Designing a minibinder against an ACT domain-containing protein

An isoleucine on a β-strand, with charged residues nearby, marks this site on an ACT domain-containing protein from Alphaproteobacteria.

Target sequence: MALVLISFFAPDRTGLVAAVAGRLFELGANLGDASFAVLGTGAEMSAVCDIPESLTMDDLQAHLAALPDLQDAKLAVTPFSLDPAHGPAGRVTHRVTVAGGDRPGLVARLSEVFGDFDANIVTMNAEHVPGHKGTARYIIRFAVAIPEGRANSCLATIANTAEELSQTVIFE

Starting binder, 84 residues: MTLREILEDAAEELIDIYLLDNPDPDAEDERNVEIYIPADDGSFDTTERSKDVTLDLDGYTFHMHAEKQPNGGFRIPVTIIRNQ

Here is the predicted structure of the unmutated complex.
């Protein structure tokens, strides 16, 4: 039994996750934590996987690369030497959406504020949205774990930082 | 811009960038969010410091309370209820 990280980027198509997960099941592999997202016209996936010791990482990579759905994919299989179990920092306490014009360093500045308050970013997604009311937008969505005693100050600082950068912010 | 117009724009923002990606599957549920609208150079010339507005838009009812912030923007607590 060995833990590996599987990652790929490929053209997006319906059934991509099913094809990959189905092949992993046929090989006796068990998925742990995984994420999948569409990026532009492509798709990316990363997954922690528990594979039989009889299956090498090179064999796994060859089996996945043979899938028609991954024909043009950038695919990697590497050892996973970290703890597969989540710690307390993986519990989302707040969701923050930031929207406005794209600014150099926007994600970096917001992320630094979260770091200053010991807030862990659990997920982050950013996308360019086609023009609405004449202006294209950049939308960033954070799911964060903010220590209870620091949440009000953290969110106020986020709001002030976003104001300086002419960004709308939504807290839920 | 009047404060009412700012609130109408905020409701449209909530539809376009929040509600489309976070649809409410249960029409009886309400959502409470806080939206911050940044100051725009010279475009928000209003003397009102706060206002309560209820808006119906695109199948939602928005109960909104706008407060002008020291930084020049607006903080707007919103209760969103899906109609029907």
């Amino acid at each position: 039994m060995a833990l590996v990280l599987i990652s790929f980027f490929a053209p997006d198509r319906t059934g991509l996750v099913a094809a990959v997960a189905g092949r992993l099941f046929e090989l006796g592999a068990n998925l742990g934590d995984a994420s999948f997202a569409v990026l532009g016209t492509g798709a990316e996936m990363s997954a922690v996987c528990d594979i039989p010791e009889s299956l090498t990482m090179d064999d796994l990579q060859a089996h996945l690369a043979a899938l028609p759905d991954l024909q043009d994919a950038k695919l990697a299989v590497t050892p996973f030497s970290l703890d597969p179990a989540h710690g307390p920092a993986g519990r989302v306490t707040h969701r923050v959406t930031v929207a406005g014009g794209d600014r150099p360093g926007l994600v970096a500045r917001l992320s630094e504020v979260f770091g200053d308050f010991d807030a862990n970013i659990v997920t982050m997604n950013a996308e360019h949205v086609p023009g609405h009311k004449g202006t294209a937008r950049y939308i960033i969505r954070f799911a964060v774990a903010i220590p209870e005693g620091r949440a009000n100050s953290c969110l106020a600082t986020i709001a002030n930082t976003a104001e300086e950068l002419s960004q709308t912010v939504i807290f839920e | 811009m009047t404060l009412r117009e700012i609130l109408e724009d905020a409701a449209e923002e909530l539809i376009d960038i929040y509600l489309l990606d976070n649809p409410d599957p249960d029409a009886e549920d309400e959502r409470n969010v806080e939206i911050y609208i940044p100051a725009d150079d010279g475009s928000f010339d209003t003397t009102e410091r706060s206002k309560d507005v209820t808006l119906d838009l695109d199948g939602y009812t928005f109960h909104m309370h706008a407060e002008k912030q020291p930084n020049g923007g607006f903080r707007i607590p919103v209760t969103i209820i899906r109609n029907q």

Every structure here is predicted, and every verdict on binding is computed from those structures rather than measured.

The isoleucine is target Ile170, initially covered by binder Leu14, Ile17 and Ile35. The binder's first strand pairs with the backbone of target Val169 and Phe171, and the following loop lies beside target Glu163. Its first helix makes polar contacts with target His132, Lys133, Arg137, Arg141 and Glu172.

Variant 1. Within the binder's first helix, Glu13Pro, Asp16Ile and Tyr18Gly greatly decrease predicted affinity. The original residues make a salt bridge to target Arg137 and hydrogen bonds to target His132 and Glu172, respectively. The variant cannot be placed reliably on the target. Losing those polar groups may contribute, as may the tendency of proline and glycine to destabilize helices.

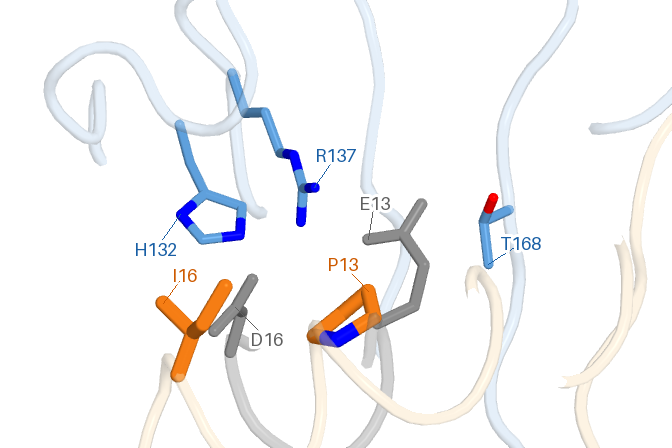
Asp16Ile and Glu13Pro are laid onto the earlier pose near target His132, Arg137 and Thr168, with old side chains gray, new ones orange and target residues blue. Each close-up shows one of several predicted models, with close polar atoms joined by dashes; the discussion ignores those that don't recur across predictions.

Variant 2. With Asp16Glu, Val33Ile and Glu34Val, the modelled association seems to deteriorate. Binder Glu16 keeps target His132 and adds a salt bridge to Arg137. On the binder strand, Ile33 adds contact with target Ile170, and Val34 retains the backbone bond to target Phe171. These contacts do not explain the decline.

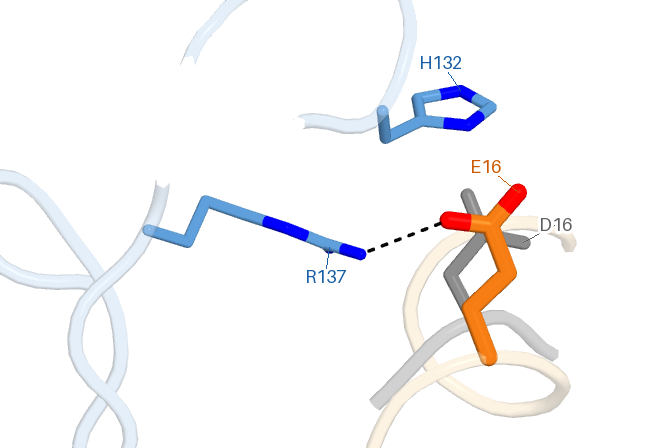
Asp16Glu is shown beside target His132 and Arg137.

Variant 3. As far as predicted binding goes, Asp16Glu alone is roughly neutral. The longer acid still rests against target His132, though without the hydrogen bond. This suggests that the strand changes are involved in the previous decline. The starting design remains the current lead.

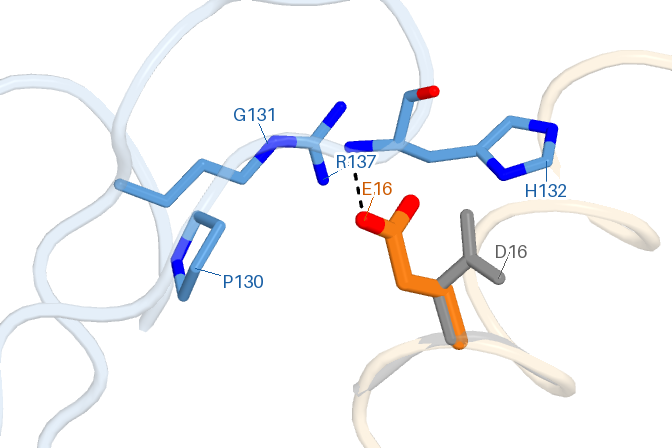
Asp16Glu appears with target Pro130, Gly131, His132 and Arg137.

Variant 4. The Glu13Gln and Pro38Ala changes decrease predicted affinity. Binder Gln13 trades the salt bridge for hydrogen bonds to target Arg137 and Thr168. In the binder loop, proline lies across target Ser166, Gln167 and Thr168, whereas alanine meets Glu163 and Ser166. Either the lost charge or the loss of the rigid ring could be responsible.

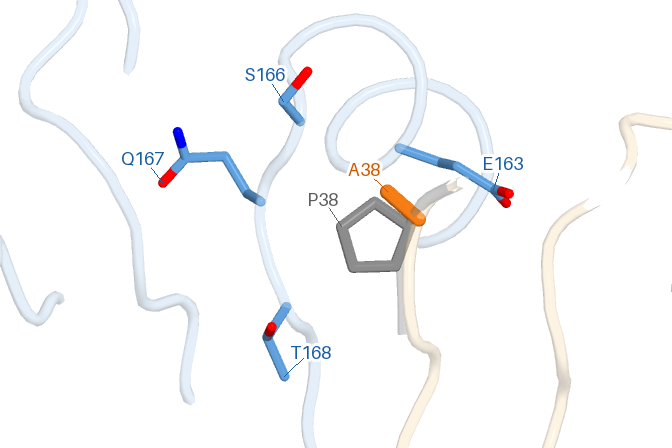
Pro38Ala is drawn with target Glu163, Ser166, Gln167 and Thr168.

Variant 5. With Glu34Arg and Ile37Leu in the first strand, the computed association seems to weaken. Binder Arg34 keeps the backbone pairing, and Leu37 turns a glancing contact with target Thr168 into a fuller one. However, binder Ile35 loses both target Thr168 and Ile170, which may outweigh that gain.

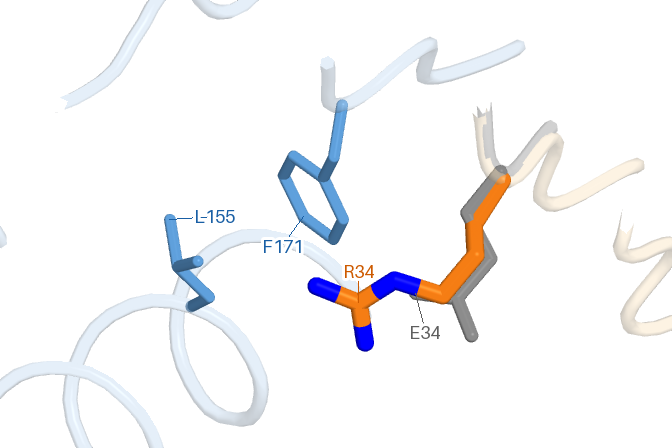
Glu34Arg is shown near target Leu155 and Phe171.

Variant 6. For predicted binding, Val33Ile is detrimental. Valine sits against target Glu172, while isoleucine only grazes Ile170, Phe171 and Glu172. Although binder Ile17 gains contact with target Ala99, the extra carbon appears to fit this strand position less well.

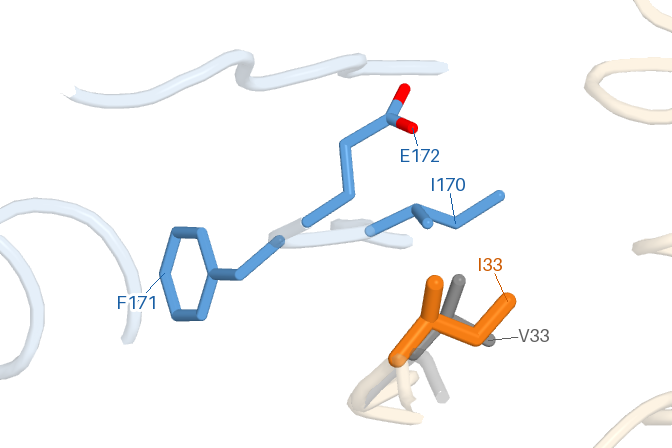
Val33Ile appears alongside target Ile170, Phe171 and Glu172.

Variant 7. Together, Leu14Met and Ala39Pro sharply decrease expected affinity. Binder Met14 still meets target Ile170, but Pro39, which has no amide hydrogen, loses the backbone bond to target Glu163. Binder Asn71 gains a hydrogen bond to that glutamate, while binder Ile17 and Pro38 lose target Ile170 and Thr168, respectively. Either change may be unsettling its neighbours.

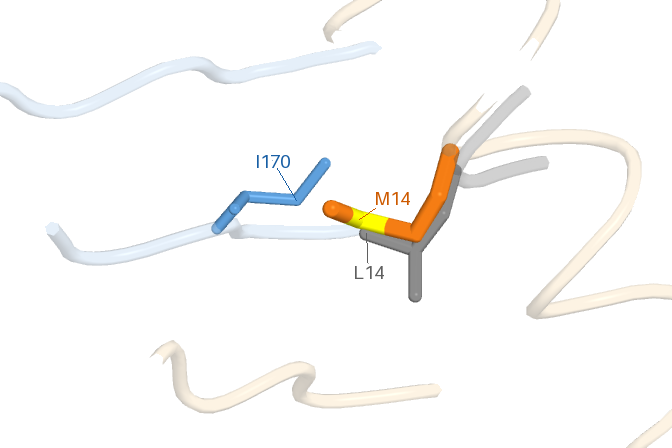
Leu14Met is drawn beside target Ile170.

Variant 8. With Asp21Gly and Ile35Met, the modelled association seems to improve. Glycine gives up the helix's salt bridge to target Arg141 but also removes a negative charge close to target Glu127. Flexible methionine keeps the strand's contacts with target Thr168 and Ile170, and binder Glu13 and Ile17 gain packing against target Thr168 and Ala99, respectively. Less repulsion or a better fit could explain the result. This variant becomes the current lead.

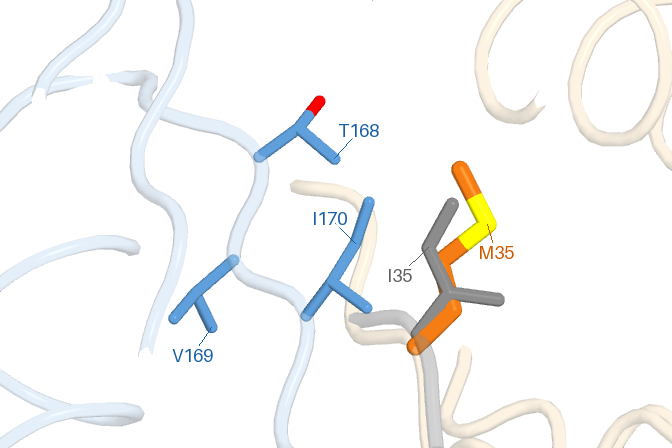
Ile35Met is shown with target Thr168, Val169 and Ile170.

Variant 9. In terms of predicted binding, Glu13Tyr, Tyr18Ser and Met35Thr are severely detrimental. They remove the acid that pairs with target Arg137 and shrink two side chains covering target Ile170, one of which also bonds to Glu172. No dependable binding arrangement emerges, plausibly because charge pairing and hydrophobic cover go together.

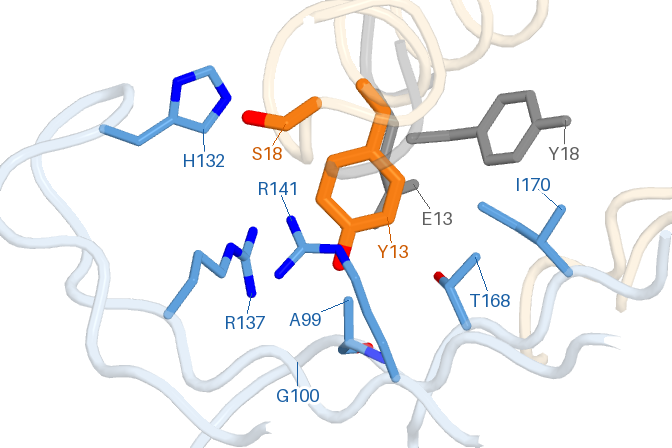
Glu13Tyr and Tyr18Ser appear among target residues including His132, Arg137, Thr168 and Ile170.

Variant 10. Within the binder, Glu34Phe decreases computed affinity. The backbone bond to target Phe171 persists, the new ring finds no additional partner, and binder Pro38 gains contact with target Glu163. The contacts leave the loss unexplained.

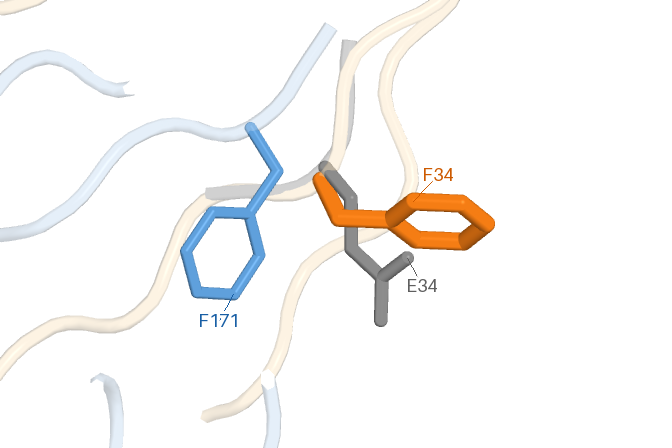
Glu34Phe is drawn next to target Phe171.

Variant 11. With Gly73Gln, the predicted association seems to strengthen. Glycine in the binder's fourth strand has no consistent partner, whereas glutamine reaches a target helix, bonding to the backbone of Ala159 and resting against Glu163. Binder Asn71 shifts from target Glu163 to a hydrogen bond with Asn160. The long, neutral amide probably helps by extending the interface, and it joins the current lead.

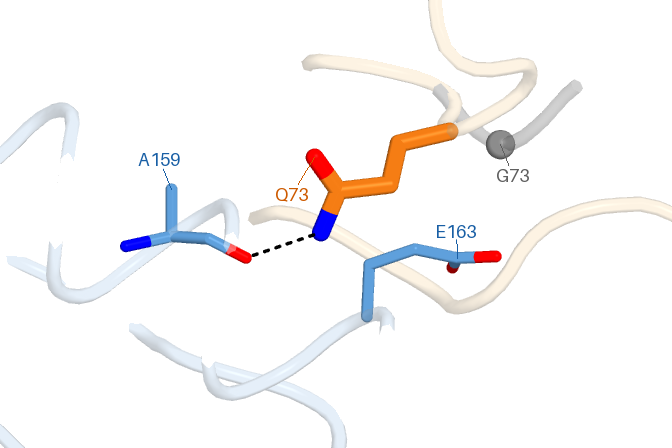
Gly73Gln is shown with target Ala159 and Glu163.

Variant 12. As far as modelled binding goes, Asp16Glu, Glu34Arg and Ala39Ser are beneficial. Binder Ser39 keeps the backbone bond to target Glu163 and adds another through its hydroxyl. Binder Glu16 bonds to target His132 and Arg137, as aspartate does in the current lead, although the helix loses some contact around His132. Binder Arg34 preserves the strand pairing. The serine bond is a plausible cause but is not isolated, and all three changes are carried forward.

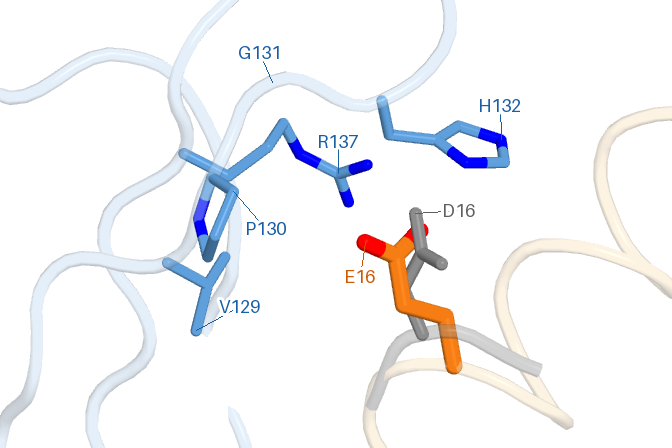
Asp16Glu appears beside target Val129 through His132 and Arg137.

Variant 13. The Val33Leu, Pro38Ser and Gln73Lys changes greatly decrease predicted affinity. Binder Leu33 keeps valine's partners, but Ser38 loses target Gln167 and Thr168, and binder Lys73 bonds to the backbone of target Glu163 instead of Ala159. Binder Ser39 loses both bonds to target Glu163, though binder Asn71 gains one, and binder Tyr36 loses packing with target Val169. The pattern suggests a displaced loop without singling out one change.

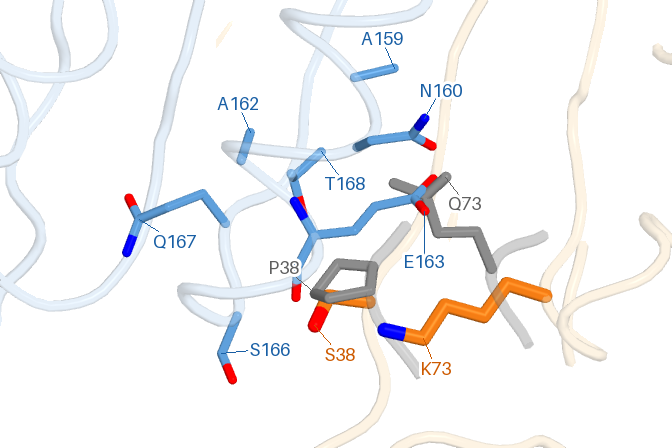
Pro38Ser and Gln73Lys are drawn with target residues including Ala159, Glu163, Ser166 and Thr168.

Variant 14. With Ser39Arg, the computed association seems to hold. Arginine merely brushes target Glu163, losing both hydrogen bonds, while binder Tyr18 gains contact with target Ile170. Those bonds may be dispensable, or the new packing may compensate. The current lead keeps serine.

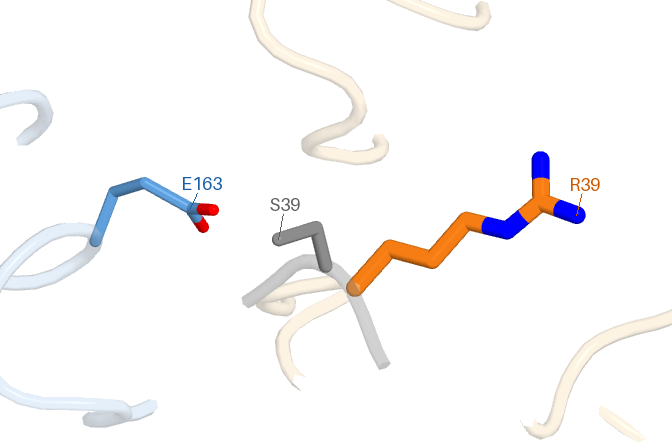
Ser39Arg is shown near target Glu163.

Variant 15. For expected binding, Glu13Gln is about neutral. Glutamine loses the salt bridge to target Arg137 but keeps the hydrogen bond to Thr168 and meets His132. The charge appears optional here, which points tentatively to Pro38Ala in variant 4, although that background differs. Glutamate stays.

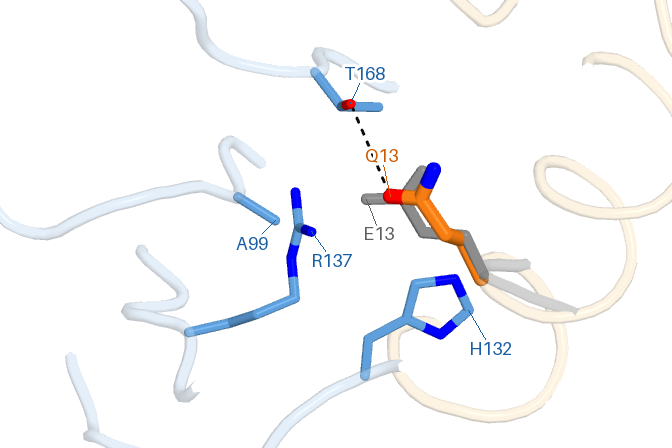
Glu13Gln appears with target Ala99, His132, Arg137 and Thr168.

Variant 16. Within the binder, Glu16Arg and Met35Val decrease predicted affinity. Arginine loses the bonds to target His132 and Arg137, perhaps repelled by the latter. The shorter valine retains target Ile170 but not Thr168, against which binder Glu13 also stops packing. Either change could account for the decline, and neither is kept.

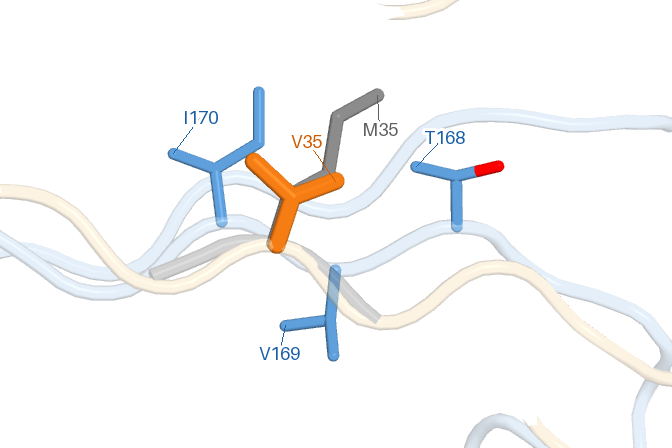
Met35Val is drawn beside target Thr168, Val169 and Ile170.

The best design is variant 12, carrying Asp16Glu, Asp21Gly, Glu34Arg, Ile35Met, Ala39Ser and Gly73Gln. Its interface is modelled with confidence, and its predicted binding is far better than that of the starting design.

Final sequence: MTLREILEDAAEELIEIYLLGNPDPDAEDERNVRMYIPSDDGSFDTTERSKDVTLDLDGYTFHMHAEKQPNGQFRIPVTIIRNQ

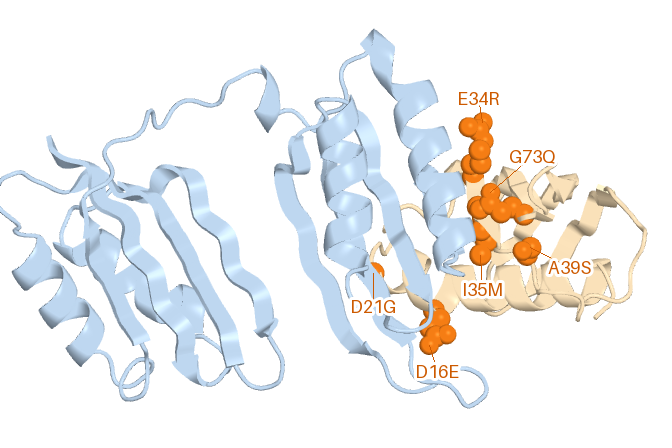
The final complex shows the target in pale blue and the binder in pale orange, with side chains that differ from the start as orange spheres.

The predictions favor a binder that pairs its backbone at positions 34 and 36 with target Phe171 and Val169, and surrounds target Ile170 with hydrophobic side chains: binder Leu14, Ile17, Val33 and Met35. Around that core, they favor binder Pro38 against target Ser166 through Thr168, and binder Gln73 reaching target Ala159, the only gain traced to a single change.

The preferred binder helix offers an acid at 16 to target His132 and Arg137, glutamate or glutamine at 13 to target Thr168, and tyrosine at 18 to target Glu172. It also lacks the acid near target Glu127. Binder position 39 accepts serine or arginine. The predictions argue against binder Ile33 and Phe34 individually. Less certainly, because the evidence comes from combined changes, they disfavor proline at 13 or 39, small residues at 18 or 35, a positive charge at 16, and replacing Pro38.